Q: Which residue stands out at this site on the target, an HxlR family transcriptional regulator from Bacteroidota?

A: A phenylalanine beside a proline in a target loop, offering a nonpolar surface near several arginines.

Q: The target sequence is: MIIEGEHKAYKIDENIYHCGTSVTMSFIGGKWKCVVLWYLRNGSLRFSELKRLSPYITEKMLSIQLKALQADGLIDRKSYGEKAPFRVQYTLTPFGESLIPVIEVITKWGTTLANKKGEIVDVQ

The starting minibinder, 90 residues long, is: DEEELEEALEELKDVHEEALDYLILYLNSKDDEKIFRKYMQELYDEAIEMAKKDPKGAIKYLKEAIQDIKEILENDPDYMDDIRKFLESQ

Predicted structure:
Amino acid sequence: MIIEGEHKAYKIDENIYHCGTSVTMSFIGGKWKCVVLWYLRNGSLRFSELKRLSPYITEKMLSIQLKALQADGLIDRKSYGEKAPFRVQYTLTPFGESLIPVIEVITKWGTTLANKKGEIVDVQ
Amino acid sequence: DEEELEEALEELKDVHEEALDYLILYLNSKDDEKIFRKYMQELYDEAIEMAKKDPKGAIKYLKEAIQDIKEILENDPDYMDDIRKFLESQ
């Protein structure tokens, strides 16, 4: 890493980061954050729509991911609709949109590996 | 067909009743409960009309709406006020 071995770090506000990678992972680390951001790349989605696109994540875990992404300023949660039922949708912020090219590279690498070592199957 | 519609109407009833049983637990008053039941009845009635043309789509619609409502009840303390205003405006 760029400053490895020099006993230096990045400081952003009150947080200390060992390298650019650790800065990035503070926003998108874990199993689901990149997946959620990726699904939002083409427009706003309701909670139920995100759950449908992500069948293996539980509702509880999806809620936790969305709260974390919102707290980090990557997504907005907004009310829509003048008719019942009133709806809430999640949308990428400009900051969240800036990560899409990064996530695209992550997705491409993962897809290439899966095509080489795995197979496509039908799931529930 | 008639059998598919009948099955869908039965499932919509079950989904609606089950949802009410647990969603009411998020509410703070009997007045809110009464208003919420009226709101959920309107949603259910809409799903019933949908089922006449698209039985499977109606079930999906109601289930997803319930998921969204649950998430909103868990996260938005003012949601019942919005529902109340909506119903009063009709």

How should I read the effects of mutating this binder?

A: The structures and binding effects, however plausible, are computed rather than measured. Each trial is compared with the parent sequence, the best design so far.

Q: The first trial is N28D, E64K and E71D. Binder Asn28 has no steady contact, while Glu64 forms salt bridges with target Arg46 and Arg52, and Glu71 with target Arg77. Is this predicted to strengthen or weaken binding?

A: To weaken it greatly. No reliable pose emerges. Lysine probably repels the arginines, though its effect is not isolated.

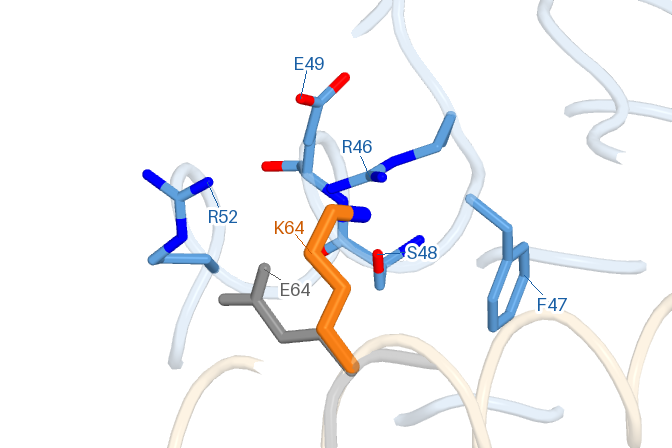
E64K overlaid on the parent's pose, with the old side chain gray, the new orange, and target residues including Arg46 and Arg52 blue. The close-ups each come from a single predicted structure, whose polar contacts are dashed; the discussion ignores those that don't recur across predictions.

Q: Binder Glu64 also rests against target Ser48, and Ile72 against target Val88. Is E64D with I72Q an upgrade?

A: No, a large predicted downgrade. The binder's placement is uncertain, so contacts cannot explain why.

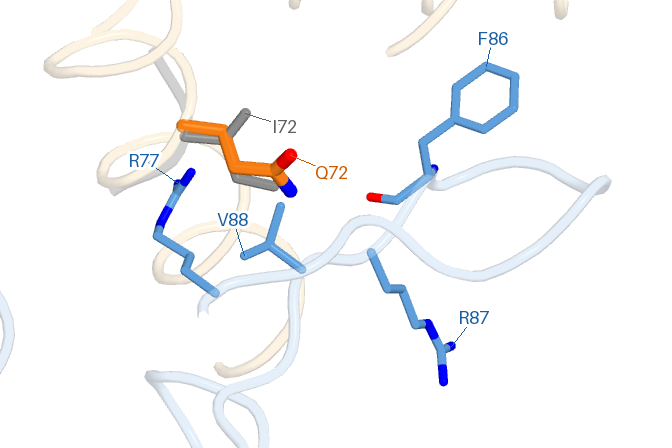
I72Q overlaid on the parent's pose, near target Phe86 and Val88.

Q: Binder Tyr39 hydrogen-bonds to the backbone of target Phe86, and Glu71 to target Tyr90. Gain, loss or no change from Y39F with E71D?

A: A large predicted loss, with no dependable pose. Removing a hydroxyl and shortening an acid could each cost a hydrogen bond.

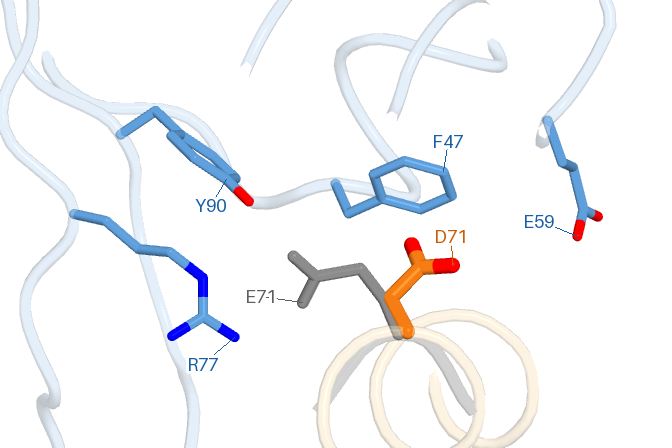
E71D overlaid on the parent's pose, near target Arg77 and Tyr90.

Q: Binder Asn75 hydrogen-bonds to target Lys67, Asp82 touches target Phe86, and Ile83 has no steady partner. Do N75R, D82I and I83T make a better binder?

A: No, a much poorer one is predicted, its pose unresolved. Arginine near target Lys67 may be unfavorable.

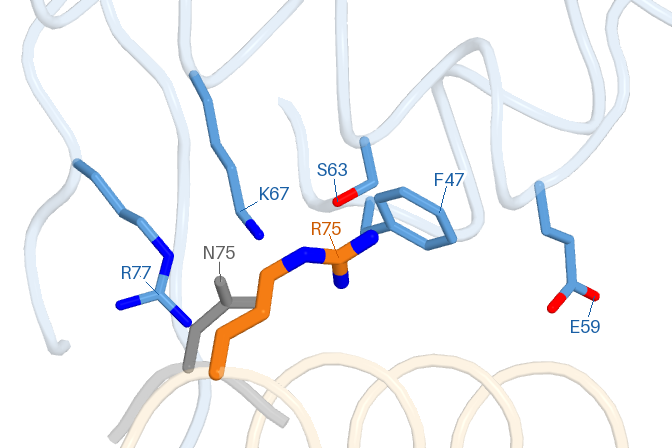
N75R overlaid on the parent's pose, near target Lys67 and Arg77.

Q: Next come Y39L, E64Q and D76W. Binder Tyr39 lies against target Ala84 and Pro85, Glu64 pairs with its two arginines, and Asp76 with target Arg77. Stronger or weaker?

A: Predicted to be far weaker, without a trustworthy pose. Removing two acids plausibly costs attraction to this basic surface.

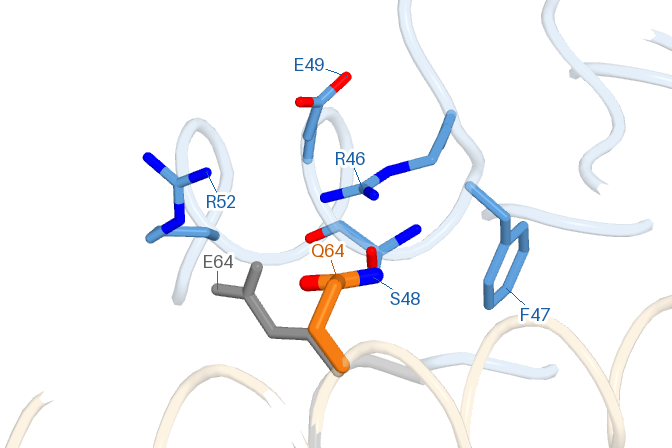
E64Q overlaid on the parent's pose, near target Arg46 and Arg52.

Q: Binder Asp1 has no lasting contact, while Ile72 and Asp82 meet target Val88 and Phe86, respectively. Are D1S, I72Q and D82T an upgrade?

A: No, a predicted downgrade. With no convincing pose, the cause stays open.

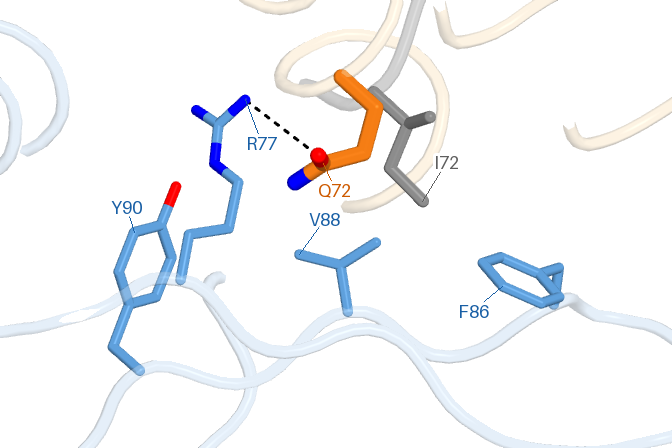
I72Q with target Arg77, Phe86, Val88 and Tyr90.

Q: Binder Asp68 pairs with target Arg46 and hydrogen-bonds to both backbone and side chain of target Ser48; binder Ile83 lacks a steady contact. Gain or loss from D68Y with I83R?

A: A large predicted loss, and no clear placement. A bulky, neutral tyrosine probably cannot reproduce aspartate's compact polar network.

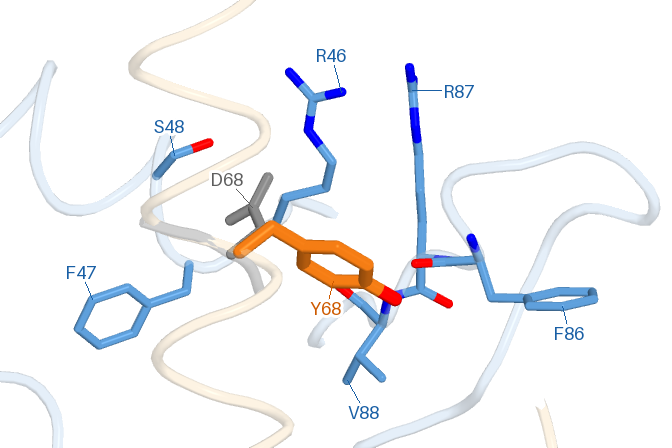
D68Y overlaid on the parent's pose, near target Arg46 and Ser48.

Q: E64R and N75R replace the binder's partners for target Arg46, Arg52 and Lys67. Is that a better binder?

A: No, it is predicted to be much poorer, with no settled pose, perhaps because positive charges repel. The starting design remains the parent sequence.

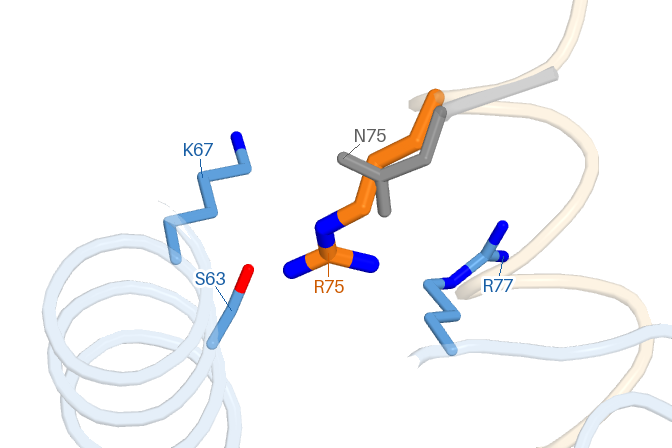
N75R overlaid on the parent's pose, near target Ser63, Lys67 and Arg77.

Q: Now K60Q, Q67L and I72Q. Binder Lys60 sits against the similarly charged target Arg52, Gln67 touches target Ser48 and hydrogen-bonds to target Glu59, and Ile72 meets target Val88. Do they strengthen or weaken binding?

A: They are predicted to strengthen it, and all three carry forward. Gln60 only grazes target Arg52, Leu67 lies against target Ser48, Lys51 and Glu59, and Gln72 still meets target Val88. Reduced repulsion and broader packing may outweigh the losses, which include binder Tyr39's hydrogen bond and Glu64's bridge to target Arg46.

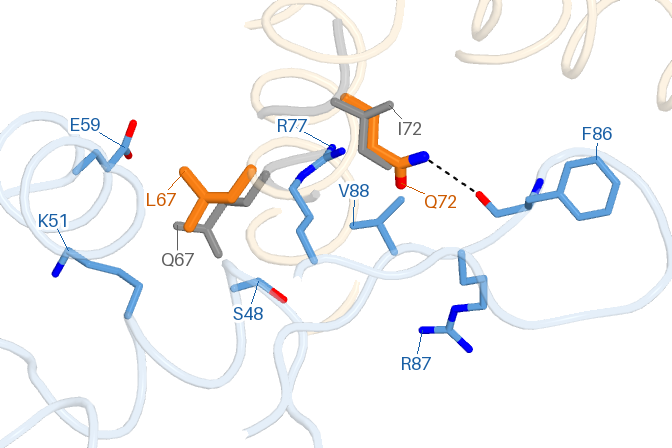
Q67L and I72Q with target Ser48, Lys51, Glu59 and Val88.

Q: Binder Glu64 now pairs only with target Arg52, and Tyr79 touches target Pro85. Is E64D with Y79L an upgrade?

A: Yes, a predicted upgrade, and both join the parent sequence. Asp64 keeps the bridge, Leu79 just brushes target Ala84, binder Glu46 pairs with target Lys83, and Leu67 reaches target Phe47. Smaller side chains may let the interface settle differently. E64D with I72Q fares badly in the starting design, so context evidently matters.

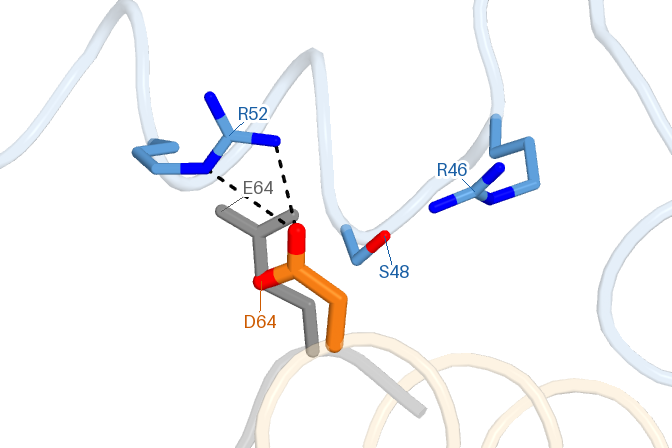
E64D with target Arg46, Ser48 and Arg52.

Q: Binder Tyr39 touches target Pro85, while Leu43 and Ala65 touch target Phe86. Gain, loss or no change from Y39T, L43V and A65F?

A: A large predicted loss. Thr39 and Phe65 meet target Pro85, but Val43 has no steady contact. Redistributing bulk may spoil the fit around the loop, despite new contacts from binder helix 4.

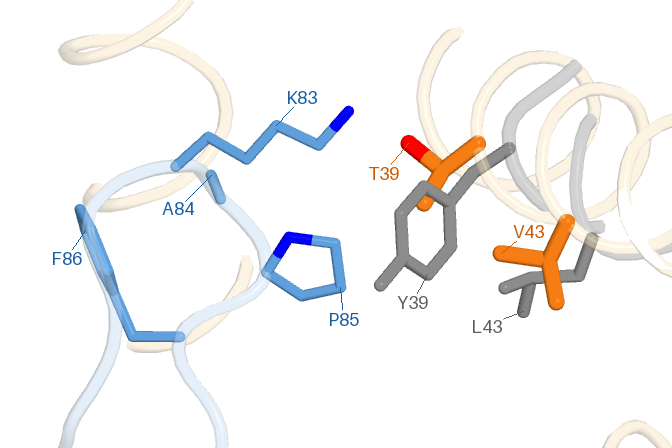
Y39T and L43V with target Ala84, Pro85 and Phe86.

Q: With binder Asp1 making no steady contact and Leu43 against target Phe86, does D1S with L43I give a better binder?

A: Yes, it is predicted to be better, and both are kept. Ser1 stays unengaged, while Ile43 meets target Ala84 and Pro85. Binder Tyr39 regains its hydrogen bond and Leu79 reaches target Phe86, although Glu46 loses its bridge. Isoleucine's shape may suit the loop, but neither mutation is tested alone.

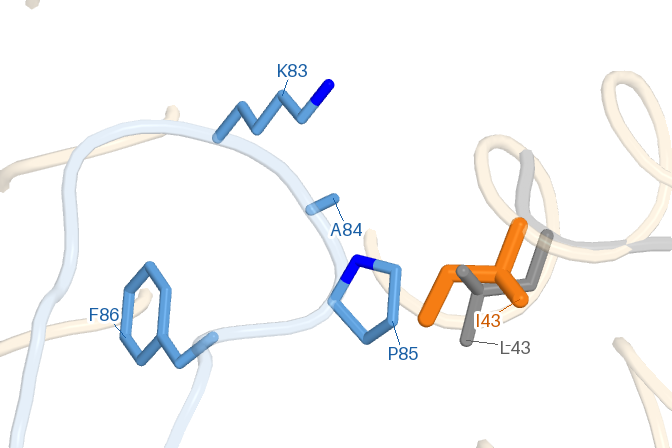
L43I with target Lys83, Ala84, Pro85 and Phe86.

Q: Consider Y39I, L67V and D68N. Binder Tyr39 covers target Ala84 through Phe86, Leu67 spans target Phe47, Ser48, Lys51 and Glu59, and Asp68 holds target Arg46 and Ser48. Stronger or weaker?

A: Predicted to be much weaker. Ile39 hardly reaches the loop, Val67 retains only target Phe47 and Ser48, and Asn68 keeps its hydrogen bonds without the salt bridge. Lost reach and lost charge could both contribute.

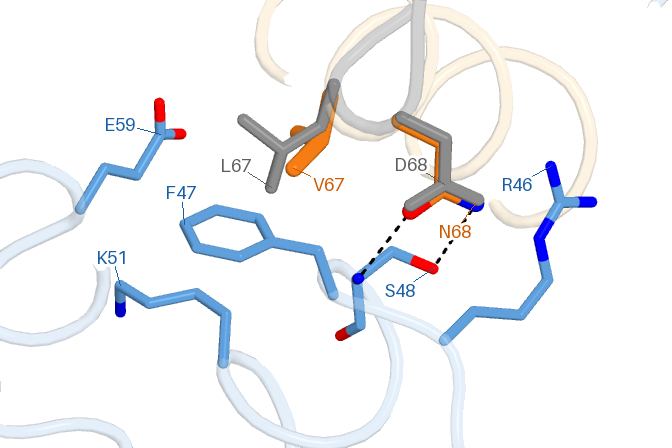
D68N and L67V with target Arg46, Phe47 and Ser48.

Q: Binder Asp68 and Glu71 pair with target Arg46 and Arg77, respectively, while Asn75 skims target Lys67 and Arg77. Are D68N, E71V and N75E an upgrade?

A: No, a steep predicted downgrade. Glu75 gains a bridge to target Lys67 and a hydrogen bond to target Ser63, but Asn68 loses its bridge and Val71 touches only target Phe47. The new acid apparently cannot replace the two removed.

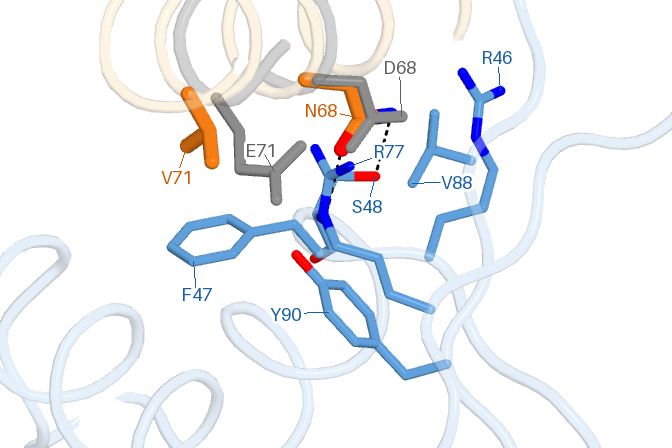
D68N and E71V with target Arg46, Phe47, Arg77 and Tyr90.

Q: Binder Gln72 touches target Val88 and hydrogen-bonds to target Phe86's backbone. The binder's own Phe86 lies along the target loop at Glu82, Lys83, Ala84 and Phe86. Gain or loss from Q72R with F86E?

A: A large predicted loss. Arg72 keeps those contacts but sits near the positive target Arg77. Glu86 touches only target Ala84 and Pro85, and binder Tyr39 loses its hydrogen bond. Repulsion and disturbed loop packing are both plausible causes.

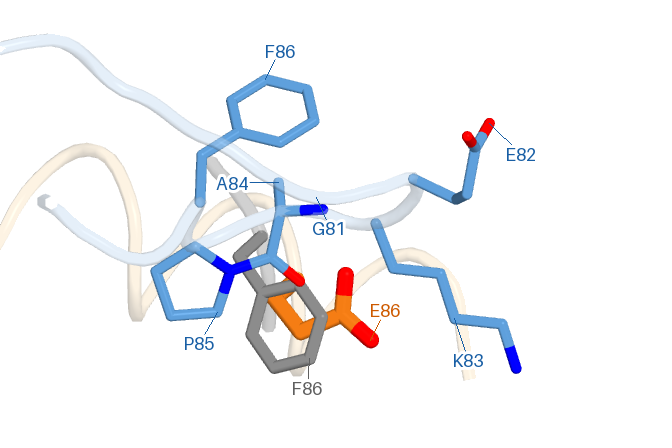
Binder F86E with target Gly81 through Phe86.

Q: Binder Gln72 and Ile83 both contact target Phe86 in the parent sequence. Does Q72N with I83L make a better binder?

A: No, a much poorer one is predicted. Asn72 adds a hydrogen bond to target Arg77 and Leu83 reaches target Pro85, but binder Tyr39, Ile43 and Ala65 each lose a loop contact. The loop may sit less snugly, though the contacts hardly explain so large a drop.

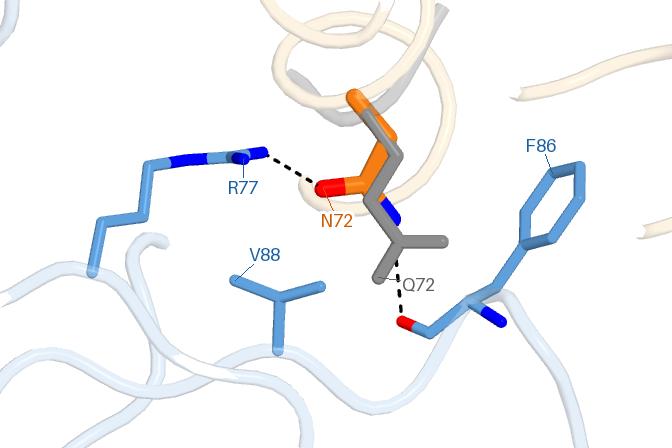
Q72N with target Arg77, Phe86 and Val88.

Q: Which design comes out best overall?

A: The one carrying D1S, L43I, K60Q, E64D, Q67L, I72Q and Y79L. It is predicted to bind far better than the start, with a confidently modelled interface.

Its sequence is: SEEELEEALEELKDVHEEALDYLILYLNSKDDEKIFRKYMQEIYDEAIEMAKKDPKGAIQYLKDAILDIKEQLENDPDLMDDIRKFLESQ

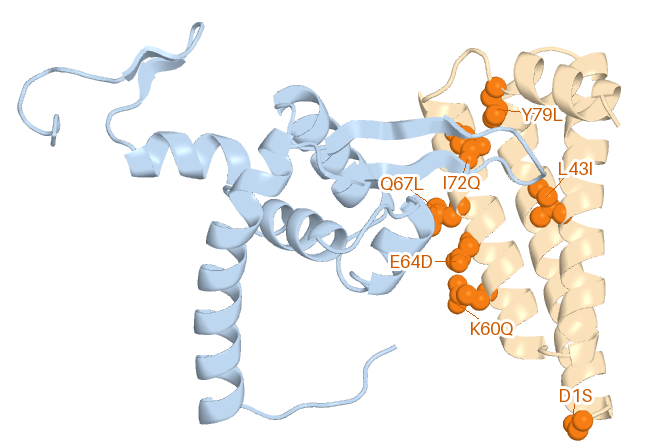
The final complex, with the target pale blue, the binder pale orange, and side chains that differ from the start as orange spheres.

Q: What does this target want from a binder?

A: The predictions favor acids facing its arginines: binder Asp64 and Asp68 at target Arg46, Asp64 also at target Arg52, and binder Glu71 and Asp76 at target Arg77. Along binder helix 3, they also favor neutral Gln60 beside target Arg52, nonpolar Leu67 across target Phe47 and Lys51, Lys70 paired with target Glu59, and Gln72 bonding to the target loop's backbone.

Around target Ala84, Pro85 and Phe86, they favor closely fitted aromatic and aliphatic side chains: binder Tyr39, with its hydrogen bond, plus Ile43, Leu79, Ile83 and Phe86.

They disfavor positive charge at binder positions 64, 72 and 75, removing the interface acids, shortening Glu71 and replacing Tyr39. Since every trial combines mutations, each single-position preference remains an inference.